Interviewer: The target is a bacterial CoA-binding domain-containing protein, possibly just one domain of it: MAILIDETKRVLVQGITGREGRARTKLMREYGTNVVAGVTPGKAGQTVLGVRVFNTPQDAVKAVGSIDISVLFVPADWD

The starting binder is a nanobody: DVQLQASGGGSVQAGGSLRLSCVASQNIVDFYIMGWYRQVPGSQRERVALISDGVTQYAGSVEGRFTISRDNAKNSIYLQMNNLKPEDSAVYYCRAGWRKSYWGQGTQVTVSS

What is the site like?

Designer: It spans strands, helices and loops, mixing hydrophobic, polar and acidic side chains. All structures and outcomes here are computed, and no binding has been measured. Numbering runs sequentially along each chain, not by an antibody scheme. Each variant is compared with the reference, the best design so far. Initially that is the starting nanobody, which has no reliable placement on the target.

Interviewer: How does predicted binding shift, if at all, with R95Q/R99H?

Designer: It shifts downward. Two CDR3 arginines go together and the placement remains uncertain, so neither substitution can be singled out.

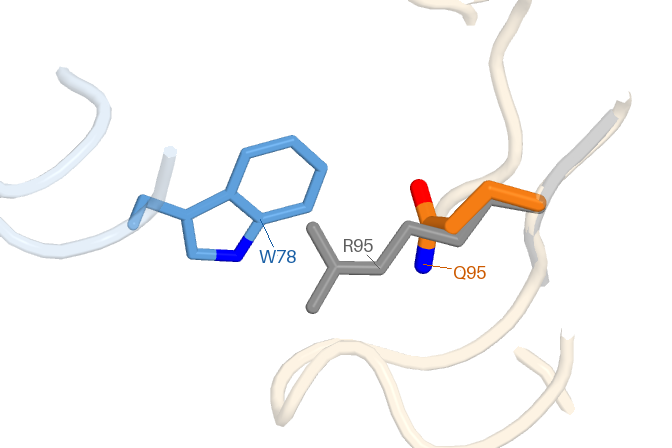
R95Q near target Trp78, with the old binder laid onto the new pose, the old side chain gray, the new orange and the target blue. Throughout, dashed lines are the polar contacts of just the one model drawn; the text follows the consensus of the predictions, so the two can differ.

Interviewer: Would Y32P/A96F be expected to mature affinity?

Designer: No, predicted affinity stays about flat. Pro32 in CDR1 rests against target Pro41 and Phe96 in CDR3 grazes target Trp78, without evident benefit.

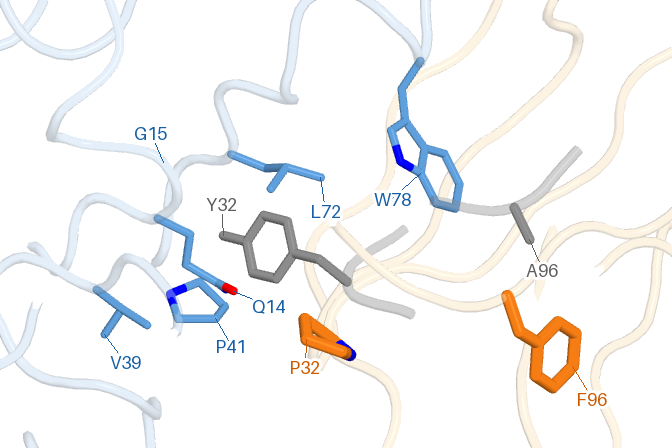
Y32P/A96F with target Gln14, Pro41, Leu72 and Trp78.

Interviewer: Is M34L modelled as a stronger binder than the reference, or a weaker one?

Designer: Neither; it is about equivalent. Exchanging hydrophobic side chains at this CDR1 position leaves the pose unresolved.

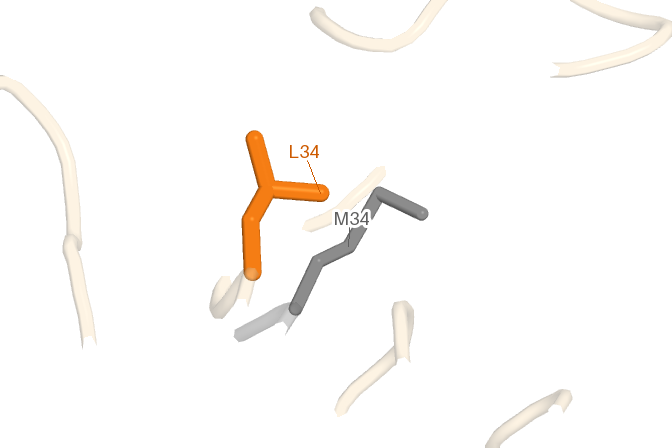
M34L, with no target residue close enough to draw.

Interviewer: Does G97A shift predicted binding?

Designer: Yes, downward. Alanine may restrict the CDR3 backbone, but there are no dependable contacts to explain the loss.

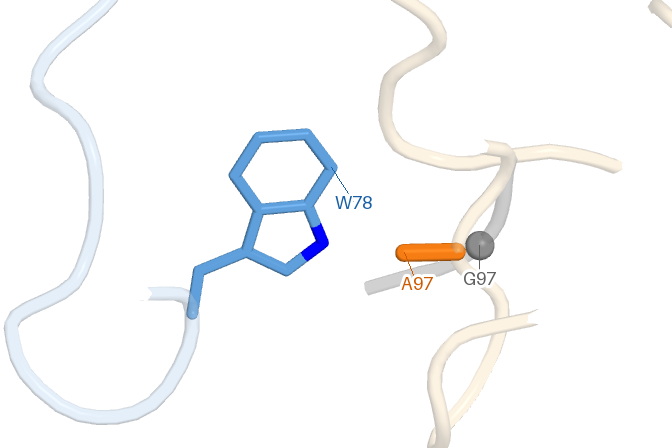
G97A near target Trp78, with the old binder laid onto the new pose.

Interviewer: Is M34I predicted to mature affinity?

Designer: No, it stays roughly level. Like leucine, isoleucine here fails to settle the pose.

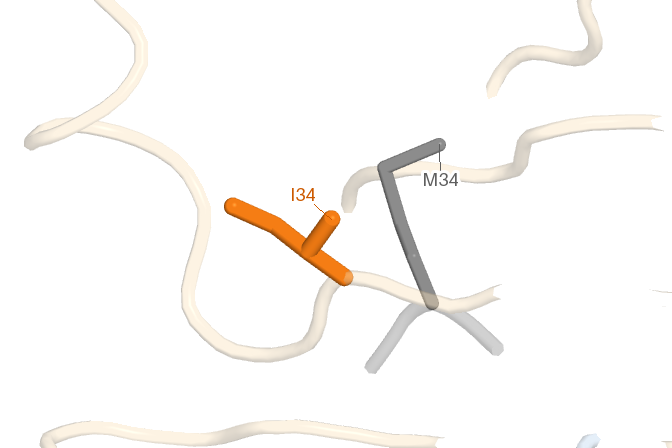
M34I, with no target residue within drawing range.

Interviewer: Is W98Y predicted to be stronger or weaker?

Designer: Much the same. With either aromatic ring in CDR3 the placement is uncertain, and the starting design remains the reference.

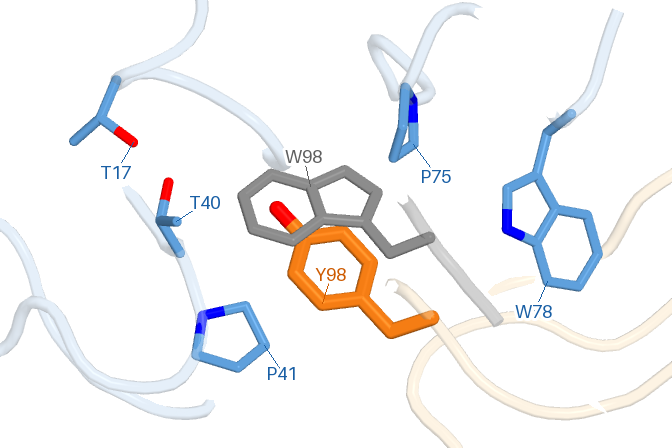
W98Y with target Thr40, Pro41, Pro75 and Trp78.

Interviewer: How does modelled binding respond to R99S?

Designer: It shifts upward, and this becomes the reference. A defined pose emerges, although Ser99 in CDR3 only brushes target Asp77. Removing the long, charged arginine may let neighbouring residues settle against the target.

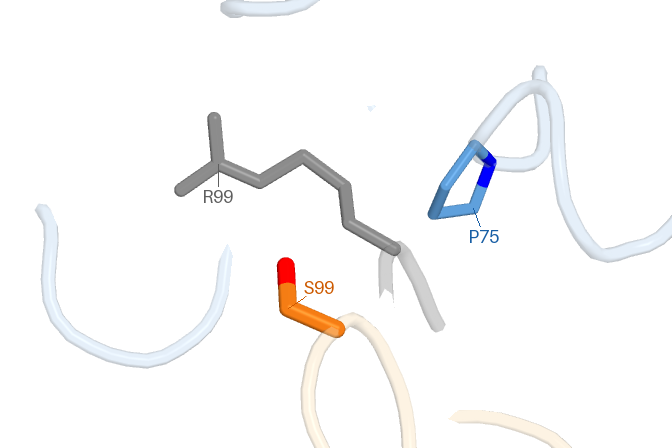
R99S with target Pro75.

Interviewer: Would W98I count as affinity-maturing in the predictions?

Designer: No, it erodes predicted affinity. In the reference, Trp98 lies against target Gly15, Thr40, Pro41, Val74 and Pro75, with a backbone hydrogen bond to target Trp78. Isoleucine probably cannot cover that broad surface, and the pose becomes uncertain.

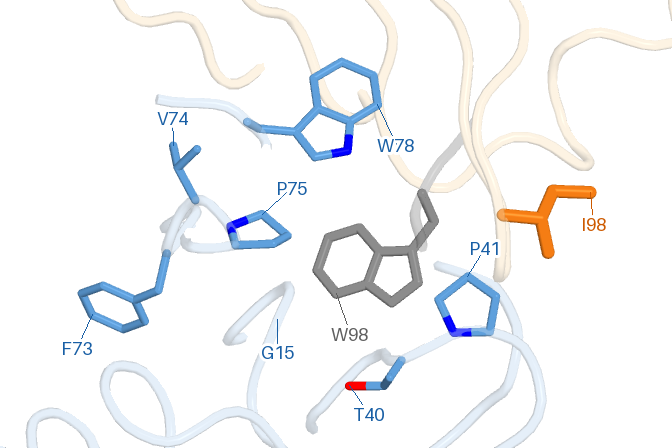
W98I with target Gly15, Thr40, Pro41, Val74, Pro75 and Trp78.

Interviewer: Which describes the prediction for D53Q/R95Y, stronger or weaker?

Designer: Much weaker. Asp53 in CDR2 touches target Pro57 and hydrogen-bonds to target Gln58 and, through its backbone, Gln14. Arg95 forms a salt bridge with target Asp77, hydrogen-bonds to that residue's backbone and leans on target Trp78. The variant has no stable placement. Losing the salt bridge is a plausible cause, but either substitution could contribute.

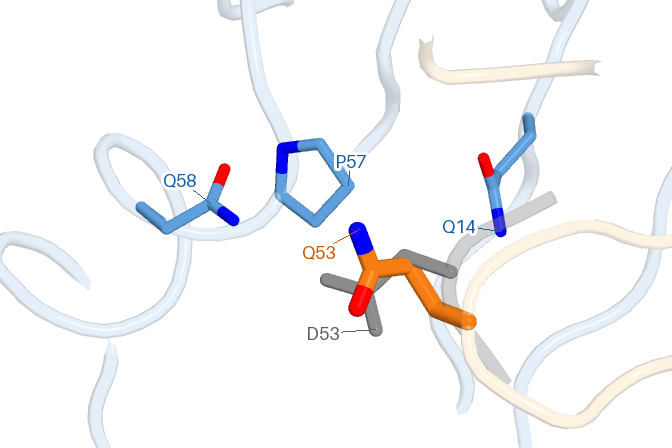
D53Q with target Gln14, Pro57 and Gln58.

Interviewer: Which way does D53R move predicted binding?

Designer: Sharply downward. Aspartate's contacts with target Gln14, Pro57 and Gln58 give way to an unresolved pose. Arginine's long side chain and broad charged tip may fit poorly in this reference.

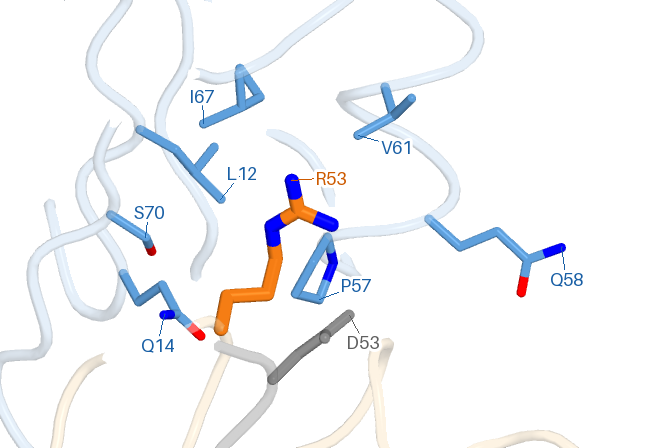
D53R with target Gln14, Pro57, Gln58 and Ser70.

Interviewer: Does Y32H mature computed affinity?

Designer: Yes, and it is carried forward. Tyr32 contacts target Gln14, Val39, Pro41 and Leu72 and hydrogen-bonds to the backbone of Gly15. Histidine keeps Pro41 and makes a hydrogen bond to Gln14. The smaller ring may suit this partly polar spot, despite touching less.

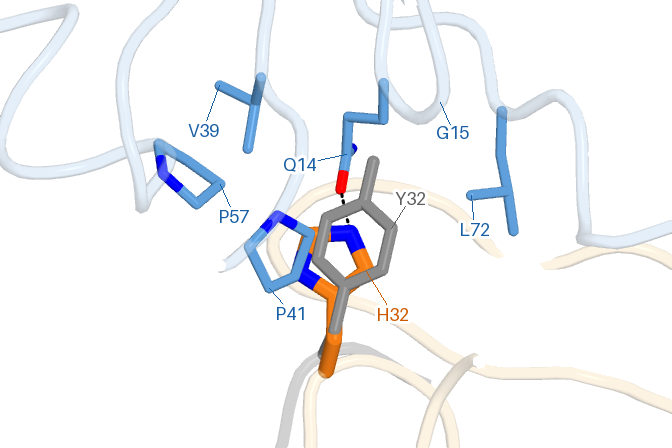
Y32H with target Gln14, Gly15, Val39, Pro41 and Leu72.

Interviewer: Should we expect I33A to bind more strongly or more weakly?

Designer: Far more weakly. Ile33 in CDR1 nestles against target Val74 and Trp78. Alanine is probably too short to reach this hydrophobic patch, and the pose loses definition.

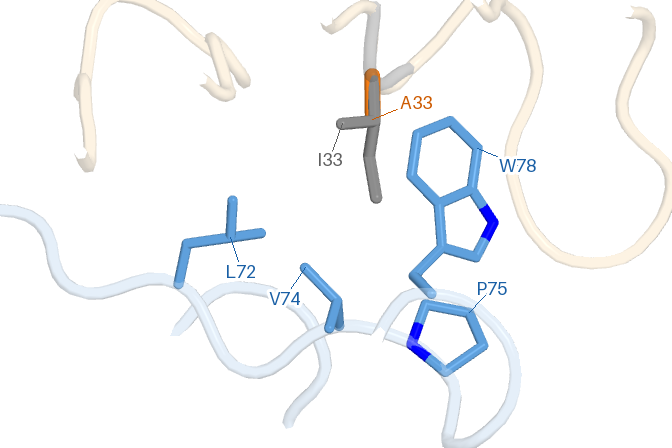
I33A laid onto the earlier design's pose, with target Val74 and Trp78.

Interviewer: What happens to predicted binding with I33L/D53K?

Designer: It rises, and both substitutions are kept. Leu33 retains the contacts with target Val74 and Trp78. Lys53, like aspartate, touches target Pro57 and makes a backbone hydrogen bond to target Gln14. These unchanged partners explain neither the gain nor which substitution supplies it. Lysine's acceptance does caution against blaming arginine's result on charge alone.

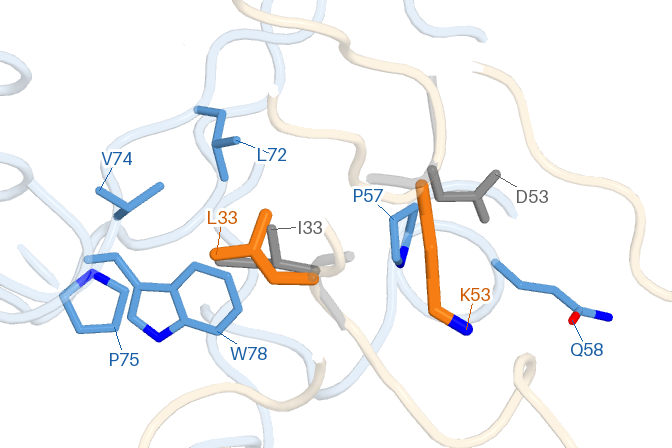
I33L/D53K with target Pro57, Gln58, Val74 and Trp78.

Interviewer: Would K53Y be considered affinity-maturing?

Designer: Yes, it matures predicted affinity and joins the reference. Tyr53 still meets target Pro57, while the backbone hydrogen bond to target Gln14 passes to binder Ser52. Aromatic rings often sit well against proline, which may account for the gain.

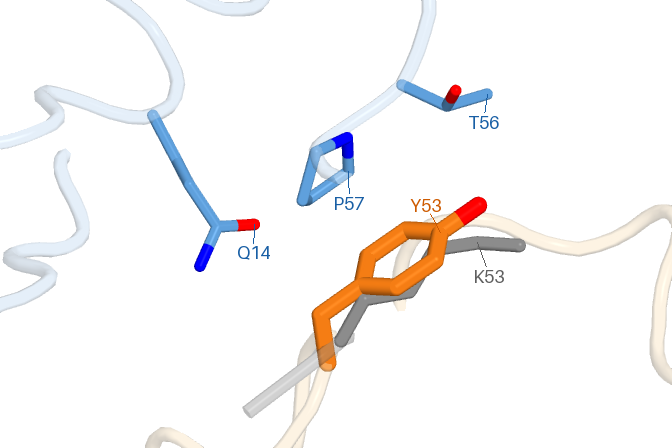
K53Y with target Gln14, Thr56 and Pro57.

Interviewer: Is L33I/L50I computed to be stronger or weaker?

Designer: Weaker. Ile33 keeps target Val74 and Trp78, but Ile50 in CDR2 keeps only Trp78 of that same pair. Binder Trp98 picks up target Thr40. Branching nearer the backbone may suit the hydrophobic patch less well, though the two effects cannot be separated.

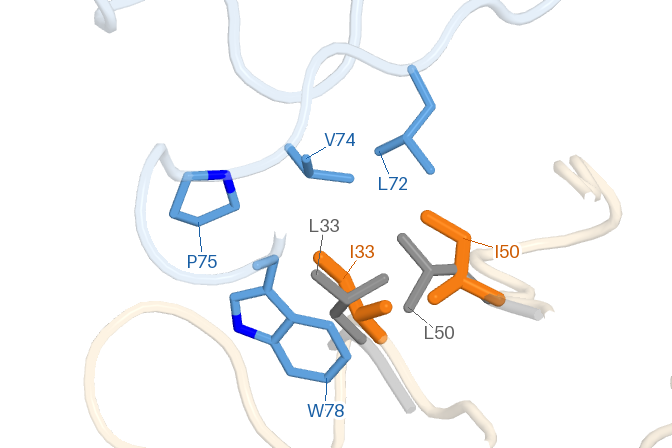
L33I/L50I with target Leu72, Val74, Pro75 and Trp78.

Interviewer: How does Y53G shift expected binding?

Designer: Steeply downward. Where tyrosine rests on target Pro57, glycine only skims Gln14, Pro57 and Ser70. Losing the ring probably costs packing and may loosen the loop.

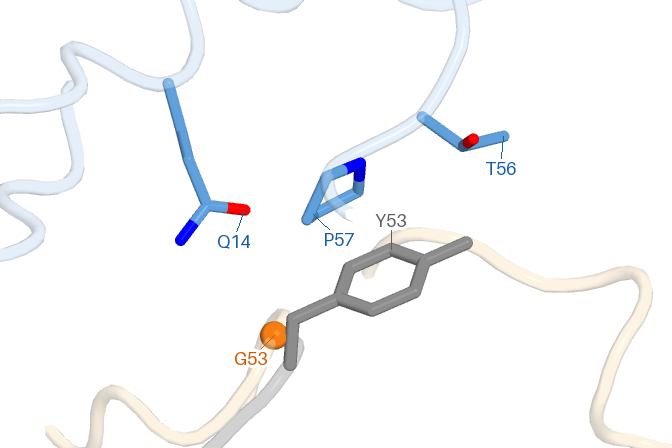
Y53G with target Gln14, Thr56 and Pro57.

Interviewer: Does V55H mature modelled affinity?

Designer: No, it erodes it greatly. Val55 in CDR2 fits against target Ser70 and Leu72, whereas histidine retains only Leu72. The backbone hydrogen bond to target Gln14 also moves from binder Ser52 to Tyr53, suggesting that the larger, polar ring disturbs the loop.

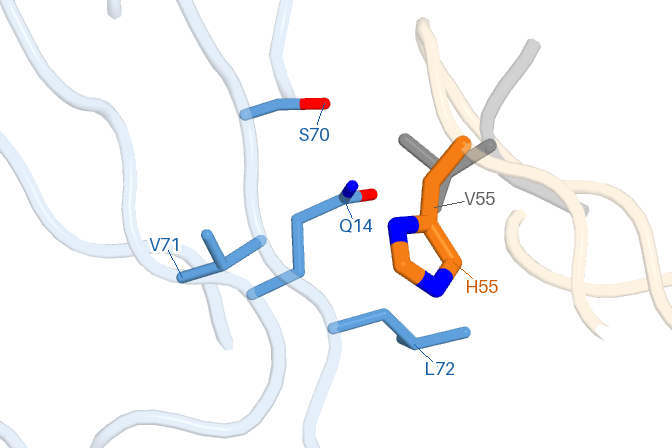
V55H with target Gln14, Ser70 and Leu72.

Interviewer: Is L33N/S101T a stronger or weaker binder in the predictions?

Designer: A far weaker one. Asn33 keeps target Trp78 but loses Val74, while Thr101 in CDR3 touches Trp78 as serine does. The pose shifts: binder His32 leaves target Pro41, and binder Ser52 loses both hydrogen bonds to target Gln14. Binder Tyr53 now reaches target Gly18 and the Arg19 backbone, and binder Val55 meets Gln14. A polar amide on the hydrophobic patch is a likely cause, although threonine may contribute.

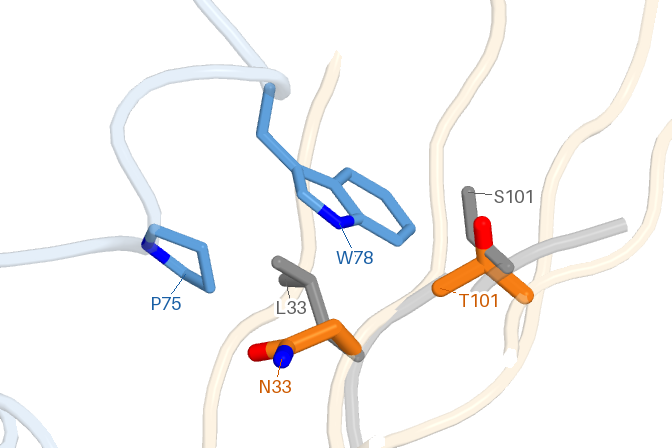
L33N/S101T with target Pro75 and Trp78, the old binder laid onto the new pose.

Interviewer: Which design comes out best overall?

Designer: The one carrying Y32H/I33L/D53Y/R99S, predicted to be far better than the start, with a confidently modelled interface: DVQLQASGGGSVQAGGSLRLSCVASQNIVDFHLMGWYRQVPGSQRERVALISYGVTQYAGSVEGRFTISRDNAKNSIYLQMNNLKPEDSAVYYCRAGWSKSYWGQGTQVTVSS

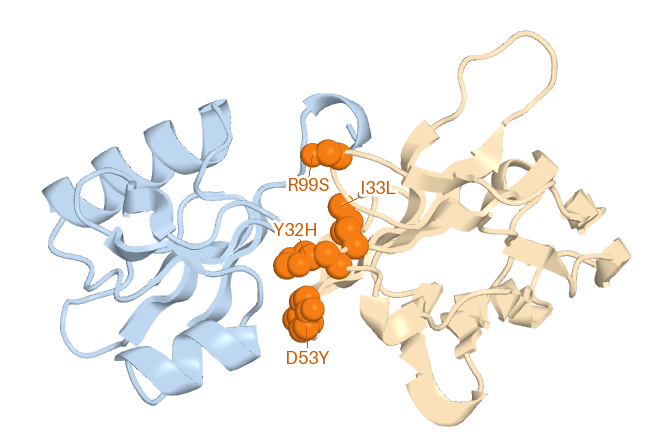
The whole final complex, with the target pale blue, the binder pale orange and side chains differing from the start as orange spheres.

Interviewer: What does this target want from a binder?

Designer: The predictions favor hydrophobic cover for target Val74 and Trp78, supplied by Leu33 and Leu50, and a broad Trp98 reaching target Pro41 and Pro75. They also favor an aromatic Tyr53 against target Pro57, a compact Val55 beside target Ser70 and Leu72, and a small serine at binder position 99. Histidine is preferred to tyrosine at binder position 32, though it ultimately retains only its Pro41 contact.

Around that core, binder Arg95 and framework Arg47 pair with target Asp77 and Asp79, respectively. Binder Ser52 hydrogen-bonds to target Gln14, and binder Tyr37 and Gln57 to the backbones of target Trp78 and Leu72, although no variant isolates these polar residues.

On the binder, the predictions argue against alanine at 33, glycine or arginine at 53, histidine at 55 and isoleucine at 98. Less certainly, since the evidence comes from paired substitutions, they favor keeping position 33 nonpolar and Arg95 in place.